The target is the BPL/LPL catalytic domain of octanoyltransferase from Corynebacterium aurimucosum.

Target sequence: GTQGDVILVVEHPNVYTAGKRTQPEDMPDNGLPVIDVDRGGRITWHGEGQLVVYPIIKLAEPVDVVDYVRRLEEAIIQAVRELGVSTAGRIDGRSGVWVPSTTQAADPAAPKRDRKLGALGIRVTRGVTMHGLALNCTNTLEYYEHIVACGIDDADVSTLSLELGREVTMEEAEAPLLDALLKALSGEL

Starting nanobody, numbered sequentially: QLQLVESGGGLVQAGGSMRLSCAASGTIANARVGWHRQAPGKQRELVARIHGESPNYDDSVKGRFTISRDNTKNTVYLQMNSLKVEDTAVYYCAAIFTYREGRVKIYDIYWGQGTQVTVSS

Folding the sequences together gives this model.
């Protein structure tokens, strides 16, 4: 931890953001604007009802970006399990926090395949983290249909609300997520 | 910029008591303030926090530790009673200020440098 460590919690209006590895075939086909950003990864979507968190943290030396990402994933997993999605976890070879296909969501409208609840995309410059994570709460999944998110076209996205069969708002998810983040990031602070 | 200085740590026998202080260089009345600890080989963990006059405690310390604040002195305290060997750790104070700019909620985080607590059997 250093002076000026900050965690930003944001609800974006409807927007696509293109990370540094975005390919032309990833781009949306619906004519909506895309904002280029300097994070890693490819294209994604943000919008109302999606909880977005940007930890702006000076990492302890030696800087270990892989460990940082793992800590963010652990924080999301802890928070979503606390909210009731007990099988949420990692999938080998894929970033983010997922619900496995062996779990049946409470809302039958949810996808049945492996489905991402939380996405991560970060950049570290001079030891300071930028960007962060997004956790699907009450947001529509409609705009994901127009892009190939993270270059993975054989997997789906879901929301806490779909998984639990009830409205799970950003406000409900924020407190357990912030608490989990503070615990997971304490060693770096 | 705000600075936090922990004090009151040291060596204490199991079953004993100790009071930690976290003195701030400016007002912390509107901050969420917490005590965290890091035992050897373990990750830092939240022990107790206070927001306004509402304390919250980790289960491992409930009934033994009390967090309190004196806003006129910009100081937060951790009273530790019935200390156990497993309470041995470096204890850190953290202050979190929350405010909003438009659609962005901001958590500004300030940490102290820690004070060692060693509980001997």

All structures and binding changes described here were predicted by computation, not measured.

## Variant 1

The first changes to the binder were Asn56Glu in CDR2 and Arg100Trp and Ile106Val in CDR3. Only Ile106 had a steady contact, against target Leu8. Following these changes, the binder was predicted to bind more tightly, and it became the reference, the design on which further changes were made.

Val106 still lay against Leu8, Glu56 and Trp100 found no lasting partner, and binder Arg103 lost its hydrogen bond to the backbone of target Glu11. These contacts did not explain the gain.

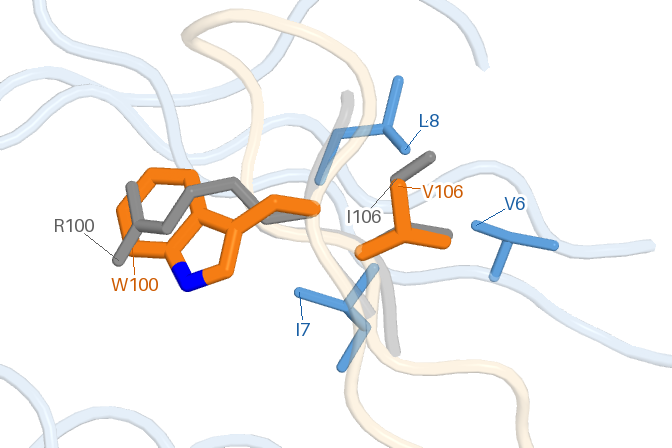
Ile106Val and Arg100Trp with target Val6, Ile7 and Leu8; old side chains are gray, new ones orange and target residues blue. These views use one predicted model apiece and draw its polar contacts as dashes; only those that persist from model to model count as bonds in the text.

## Variant 2

Glu53Thr altered a CDR2 residue with no steady contact, and Val104Thr one resting on target Leu8 and Val10. The variant showed essentially unchanged predicted binding, so the reference stayed. Thr104 kept the same neighbors, probably because threonine shares valine's branched shape.

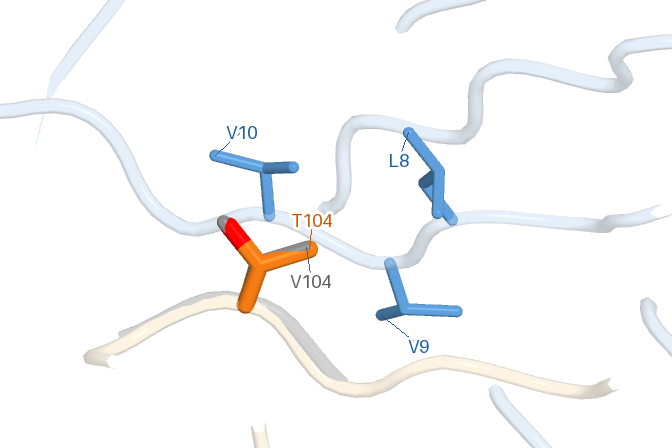
Val104Thr with target Leu8, Val9 and Val10.

## Variant 3

Ser54Thr came with two reversions, Trp100Arg and Val106Ile. Of the old residues, only Val106 engaged the target, at Leu8. The changes probably compromised predicted affinity and were dropped.

Ile106 also touched Leu8, and binder Arg103 regained its bond to target Glu11. The result hinted that Trp100, Val106 or both had helped earlier.

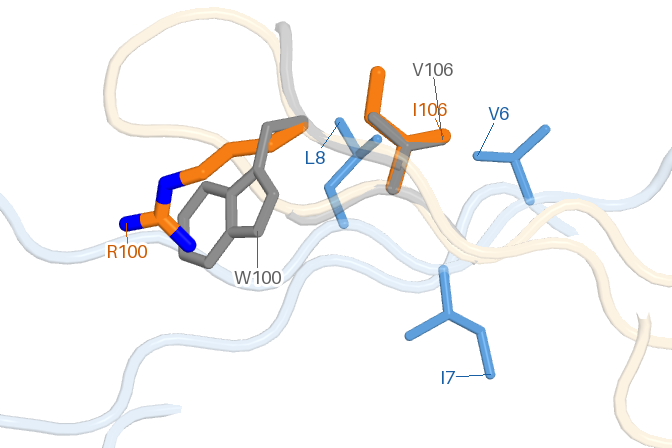
Val106Ile and Trp100Arg with target Val6, Ile7 and Leu8.

## Variant 4

Val106Phe was paired with Tyr107His. Val106 had touched target Leu8. Tyr107 had paired its backbone with target Ile7, hydrogen-bonded to Glu174 and nestled against Ile7, Val9, Glu174 and Leu178. With these changes, the binder was expected to bind more tightly, and it became the reference.

Phe106 reached target Val6 as well as Leu8. His107 kept the hydrogen bonds but packed only against Leu178. Its smaller polar ring may have fitted better between the target's strand and helix, though either change could have supplied the gain.

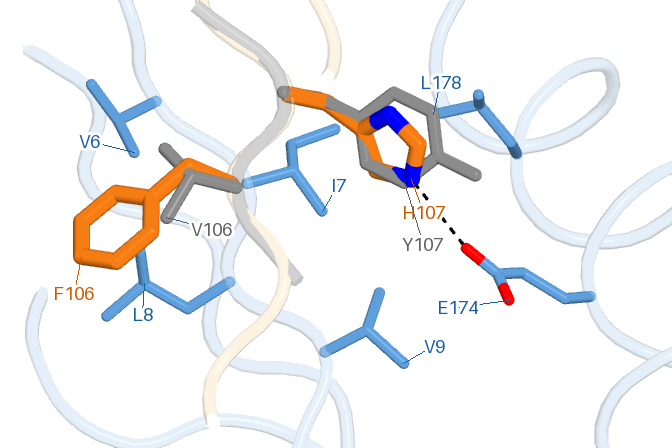
Tyr107His and Val106Phe with target Val6 to Val9, Glu174 and Leu178.

## Variant 5

Next came Ile109Gln and Tyr110Leu. Ile109 had paired its backbone with target Asp5 and leaned on Ile7 and Leu182, while Tyr110 covered target Gly4. The variant showed poorer predicted binding and was set aside.

The binder shifted, and its Arg49 lost a salt bridge to target Asp179. Gln109 kept the backbone pairing but moved to target Leu189, and Leu110 only grazed target Gln3. A polar amide probably suited the hydrophobic patch less well than isoleucine.

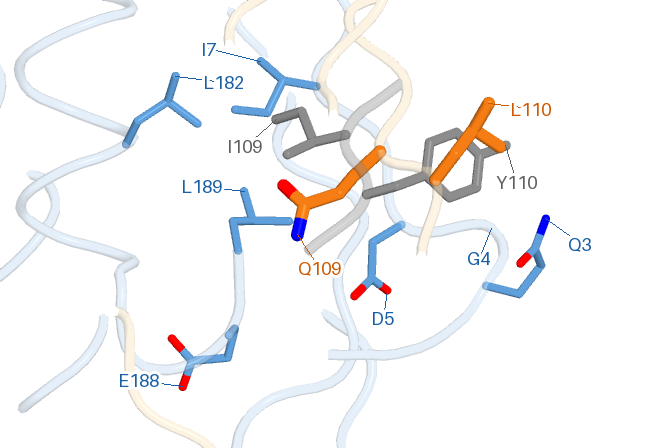
Ile109Gln and Tyr110Leu with target Gln3 to Asp5, Ile7, Leu182 and Leu189.

## Variant 6

Val104Thr was combined with Phe106Val and His107Tyr. On the target, Val104 had touched Leu8 and Val10, Phe106 had touched Val6 and Leu8, and His107 had engaged Ile7, Glu174 and Leu178. Together the changes compromised modelled affinity and were not kept.

Thr104 held its contacts, Val106 no longer reached Val6, and Tyr107 packed more widely. Since Val104Thr had seemed harmless before, the two reversions were the likelier cause.

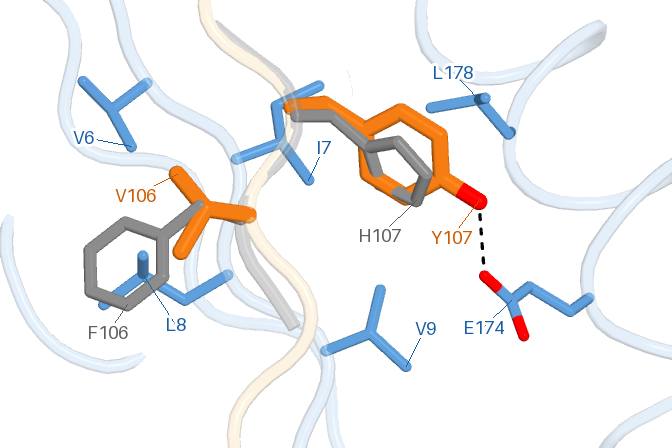
His107Tyr and Phe106Val with target Val6 to Val9, Glu174 and Leu178.

## Variant 7

Glu101Arg, at a position without steady contact, joined Val104Thr over target Leu8 and Val10 and His107Tyr beside target Glu174. Following these changes, the binder was predicted to bind less tightly, and the reference stood.

Arg101 found no partner, Thr104 kept valine's neighbors, and Tyr107 kept histidine's hydrogen bonds. Phe106 was still present, so its removal was not needed for a decline.

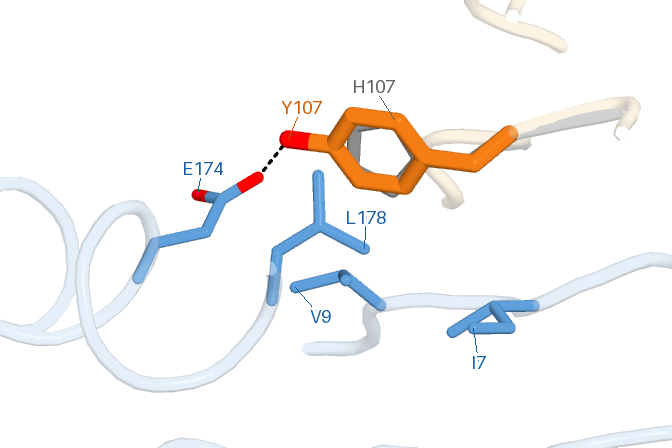
His107Tyr with target Ile7, Val9, Glu174 and Leu178.

## Variant 8

Ala29Ser in CDR1 accompanied His107Tyr. Ala29 had no lasting contact, whereas His107 linked target Ile7, Glu174 and Leu178. The variant showed poorer computed binding and was dropped.

Ser29 stayed free of the target, making tyrosine the likely cause, although it added packing against Ile7, Val9 and Glu174. Touching more of a target need not mean fitting it better.

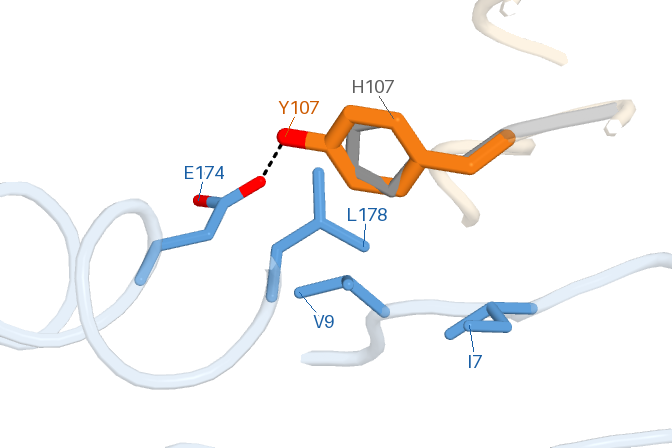
His107Tyr among target Ile7, Val9, Glu174 and Leu178.

## Variant 9

His107Tyr, Asp108Ser and Ile109Tyr altered consecutive residues. His107 had bonded to target Glu174, Asp108 had brushed target Asp5 and Val6, and Ile109 had rested on target Ile7 and Leu182. The changes spared predicted affinity without displacing the reference.

Tyr107 kept the bond, Ser108 remained peripheral, and Tyr109 extended isoleucine's packing to target Leu189. That wider hydrophobic coverage may have offset a cost at position 107.

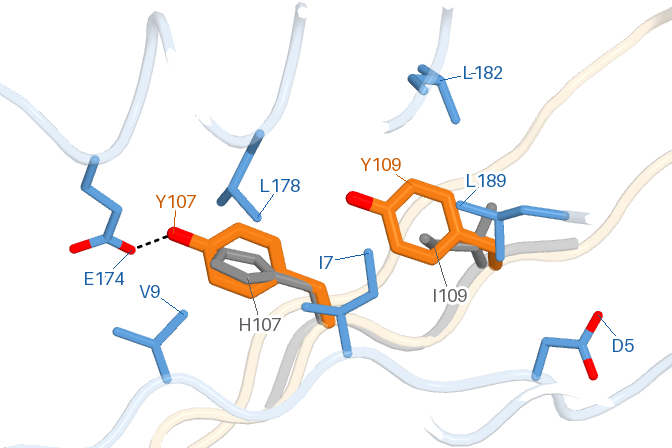
His107Tyr and Ile109Tyr with target Asp5, Ile7, Val9, Glu174, Leu178, Leu182 and Leu189.

## Variant 10

Val104Arg and Phe106Trp enlarged two residues that together covered target Val6, Leu8 and Val10. With them, the binder was expected to bind less tightly, and neither was kept.

Trp106 retained phenylalanine's partners, but Arg104 lost Val10. A long, charged side chain plausibly suited this nonpolar surface poorly, though tryptophan's bulk could also have contributed.

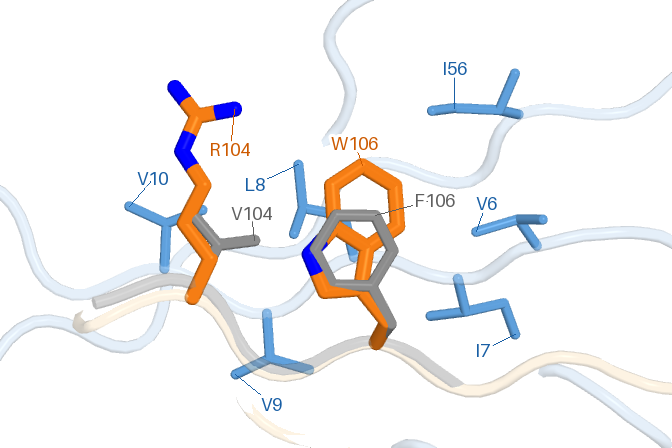
Phe106Trp and Val104Arg with target Val6 to Val10 and Ile56.

## Variant 11

His107Tyr, beside target Glu174 and Leu178, was paired with Ile109Val, where isoleucine had touched target Ile7 and Leu182. The variant showed poorer predicted binding and was set aside.

Tyr107 again reached target Val9, while the shorter Val109 lost Ile7. Unlike Tyr109, valine offered no extra coverage that might compensate for replacing histidine.

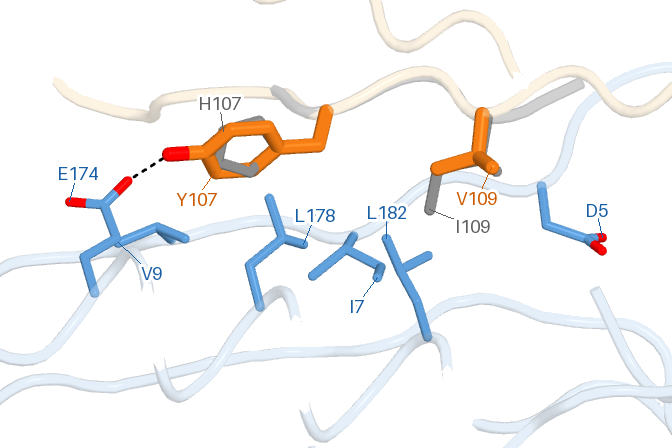
His107Tyr and Ile109Val with target Asp5, Ile7, Val9, Glu174, Leu178 and Leu182.

## Variant 12

Arg49Tyr, Arg103Glu and Ile109Gln came together. Arg49 had formed a salt bridge with target Asp179, Arg103 had bonded to the backbone of target Glu11, and Ile109 had leaned on target Ile7 and Leu182. The changes severely compromised modelled affinity and were dropped.

The binder could no longer be placed reliably, leaving its contacts unknown. Losing positive charge near acidic target residues, along with a hydrophobic anchor, may have been too much at once.

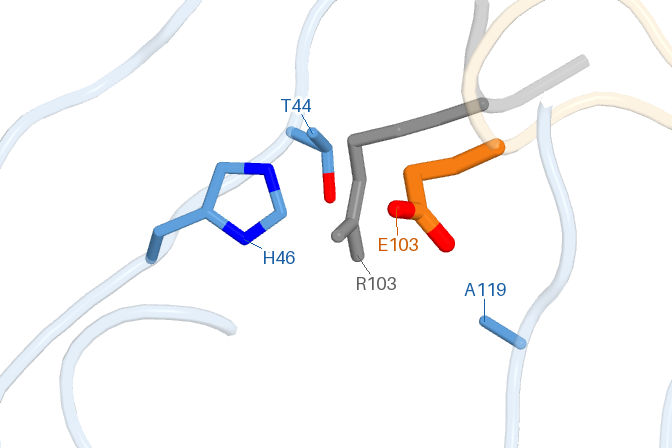
Arg103Glu, with the old binder laid onto the new pose, and target Thr44, His46 and Ala119.

## Variant 13

Val104Thr, over target Leu8 and Val10, and His107Tyr, beside target Glu174, were now tried without a third change. Following them, the binder was predicted to bind less tightly, and the reference stayed.

Both new residues kept the old partners, so the contacts offered no clear reason. The result did suggest that variant 7 could have declined without Glu101Arg.

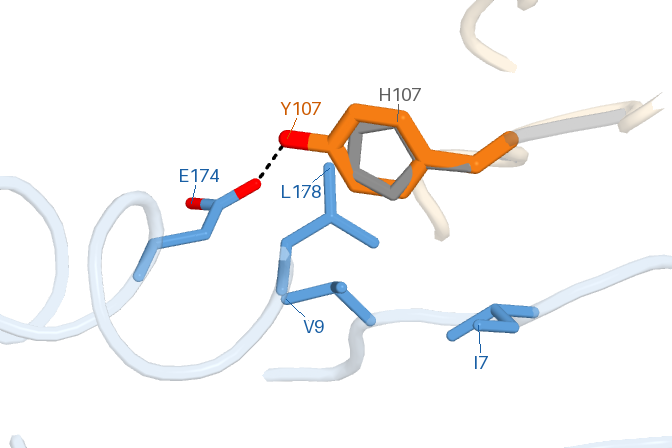
His107Tyr alongside target Ile7, Val9, Glu174 and Leu178.

## Variant 14

Arg103Lys replaced the arginine bonded to target Glu11, and Lys105His a lysine that paired its backbone with target Val9 and formed a salt bridge with Glu174. The variant showed about the same computed binding and was not adopted.

Lys103 only skimmed Val9. His105 kept the backbone pairing and hydrogen-bonded to Glu174, suggesting that another polar contact could stand in for the salt bridge.

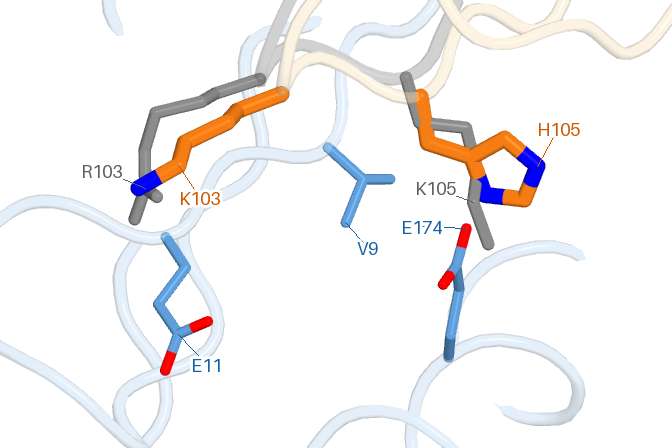
Lys105His and Arg103Lys with target Val9, Glu11 and Glu174.

## Variant 15

Lys105Leu changed the salt-bridge partner of target Glu174, and Asp108Pro a residue lightly touching target Asp5 and Val6. The pair compromised predicted affinity and was dropped.

Leu105 lay against target Val9 and Glu174 without a salt bridge, Pro108 settled on Val6, and binder Arg32 replaced Arg49 at target Asp179. Depriving Glu174 of a polar partner was one plausible cost, and proline's rigidity within the strand another.

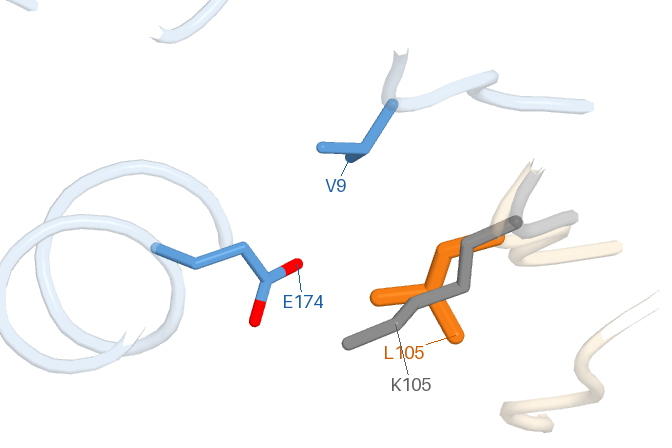
Lys105Leu with target Val9 and Glu174.

## Variant 16

Arg32Glu in CDR1 came with Phe106Val. Arg32 had grazed target Leu178, and Phe106 had covered target Val6 and Leu8. With these changes, the binder was expected to bind more tightly, and it became the reference.

Glu32 made no steady contact, Val106 touched only Leu8, and binder His107 gained packing against target Ile7. The strand may have settled more snugly, but neither change was tested alone. Phe106 was evidently dispensable here, which pointed toward His107 as the useful change in variant 4.

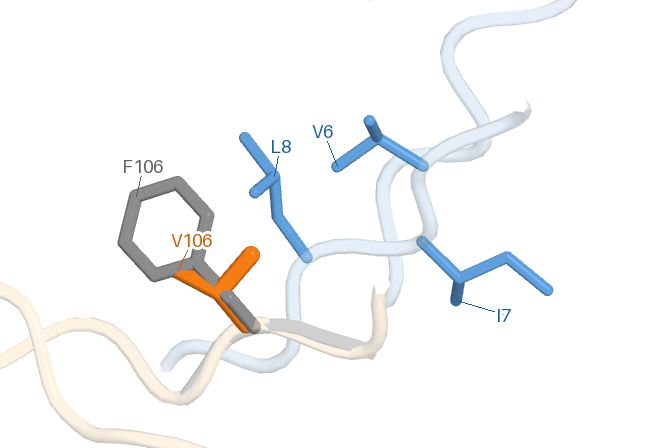
Phe106Val with target Val6, Ile7 and Leu8.

## Variant 17

Lys105Met and His107Met replaced residues that bonded to target Glu174 and paired their backbones with target Val9 and Ile7. The variant showed far poorer predicted binding and was set aside.

No dependable arrangement of the complex emerged. Methionine's side chain offers neither charge nor a hydrogen-bond donor, so Glu174 was probably left unsatisfied.

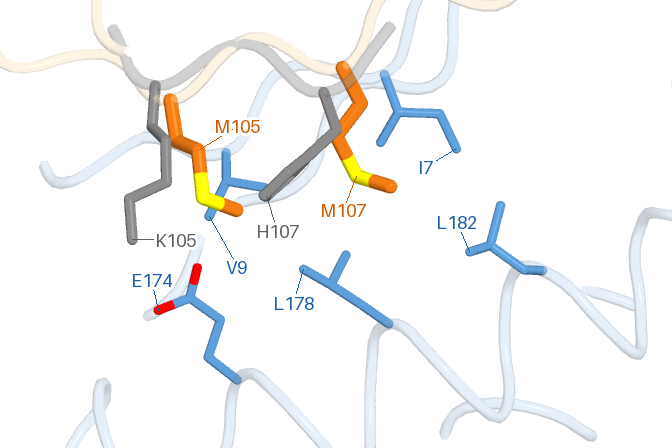
His107Met and Lys105Met with target Ile7, Val9, Glu174, Leu178 and Leu182.

## Variant 18

Glu53Thr, away from any steady contact, accompanied His107Tyr and Ile109Val. His107 had rested on target Ile7 and Leu178, and Ile109 on Ile7 and Leu182. The changes spared modelled affinity, and the reference stayed.

Tyr107 and Val109 kept their hydrogen bonds but lost the packing against Ile7. The same pair had fared worse in variant 11, so its effect seemed to depend on the surrounding sequence in a way the contacts did not explain.

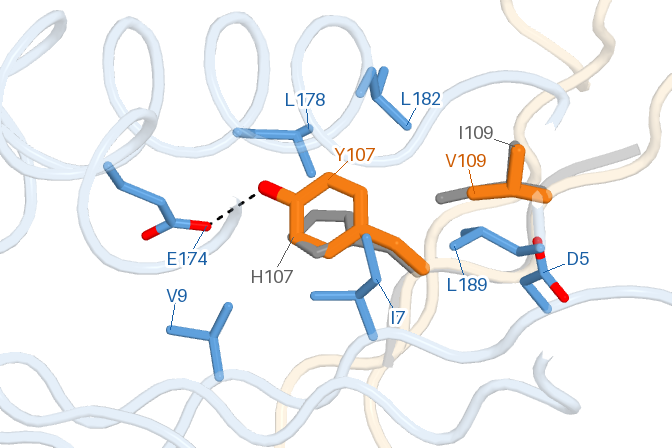
His107Tyr and Ile109Val with target Asp5, Ile7, Val9, Glu174, Leu178, Leu182 and Leu189.

## What the predictions favored

The best design was variant 16, carrying Arg32Glu, Asn56Glu, Arg100Trp, Ile106Val and Tyr107His. It was predicted to bind far better than the starting nanobody.

Final sequence: QLQLVESGGGLVQAGGSMRLSCAASGTIANAEVGWHRQAPGKQRELVARIHGESPEYDDSVKGRFTISRDNTKNTVYLQMNSLKVEDTAVYYCAAIFTYWEGRVKVHDIYWGQGTQVTVSS

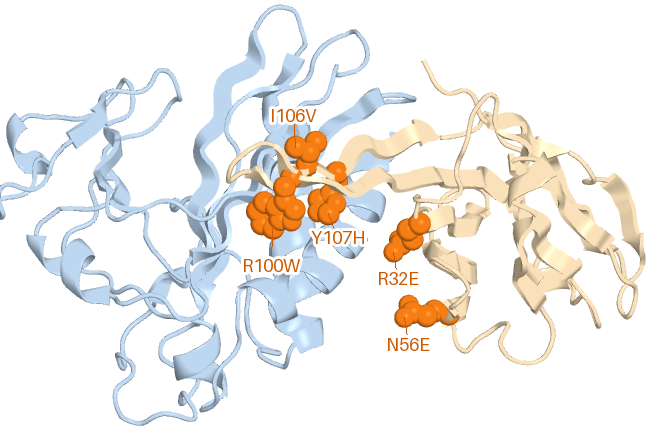
The final complex, with the target pale blue, the binder pale orange and side chains that differ from the start as orange spheres.

The predictions favored a CDR3 running alongside the target's strand, with the backbones of binder residues 105, 107 and 109 paired to target Val9, Ile7 and Asp5. Target Glu174 was best served by polar partners: lysine or possibly histidine at 105, and histidine at 107, where returning to tyrosine never improved a design.

Nonpolar target surfaces favored hydrophobic partners. Valines at binder positions 104 and 106 sufficed to cover target Leu8 and Val10, while isoleucine, or perhaps tyrosine, at 109 spanned target Ile7 and Leu182. Around this core, binder Arg49 paired with target Asp179, and binder Trp111 rested on target Leu189. The binder's Glu32, Glu56 and Trp100 arrived in improved variants but had no demonstrated role.

The predictions argued against nonpolar residues at 105 and 107, glutamine at 109, arginine at 104, and replacing Arg49 and Arg103 together. Each warning came from combined changes, so it applied most firmly to the combinations tried.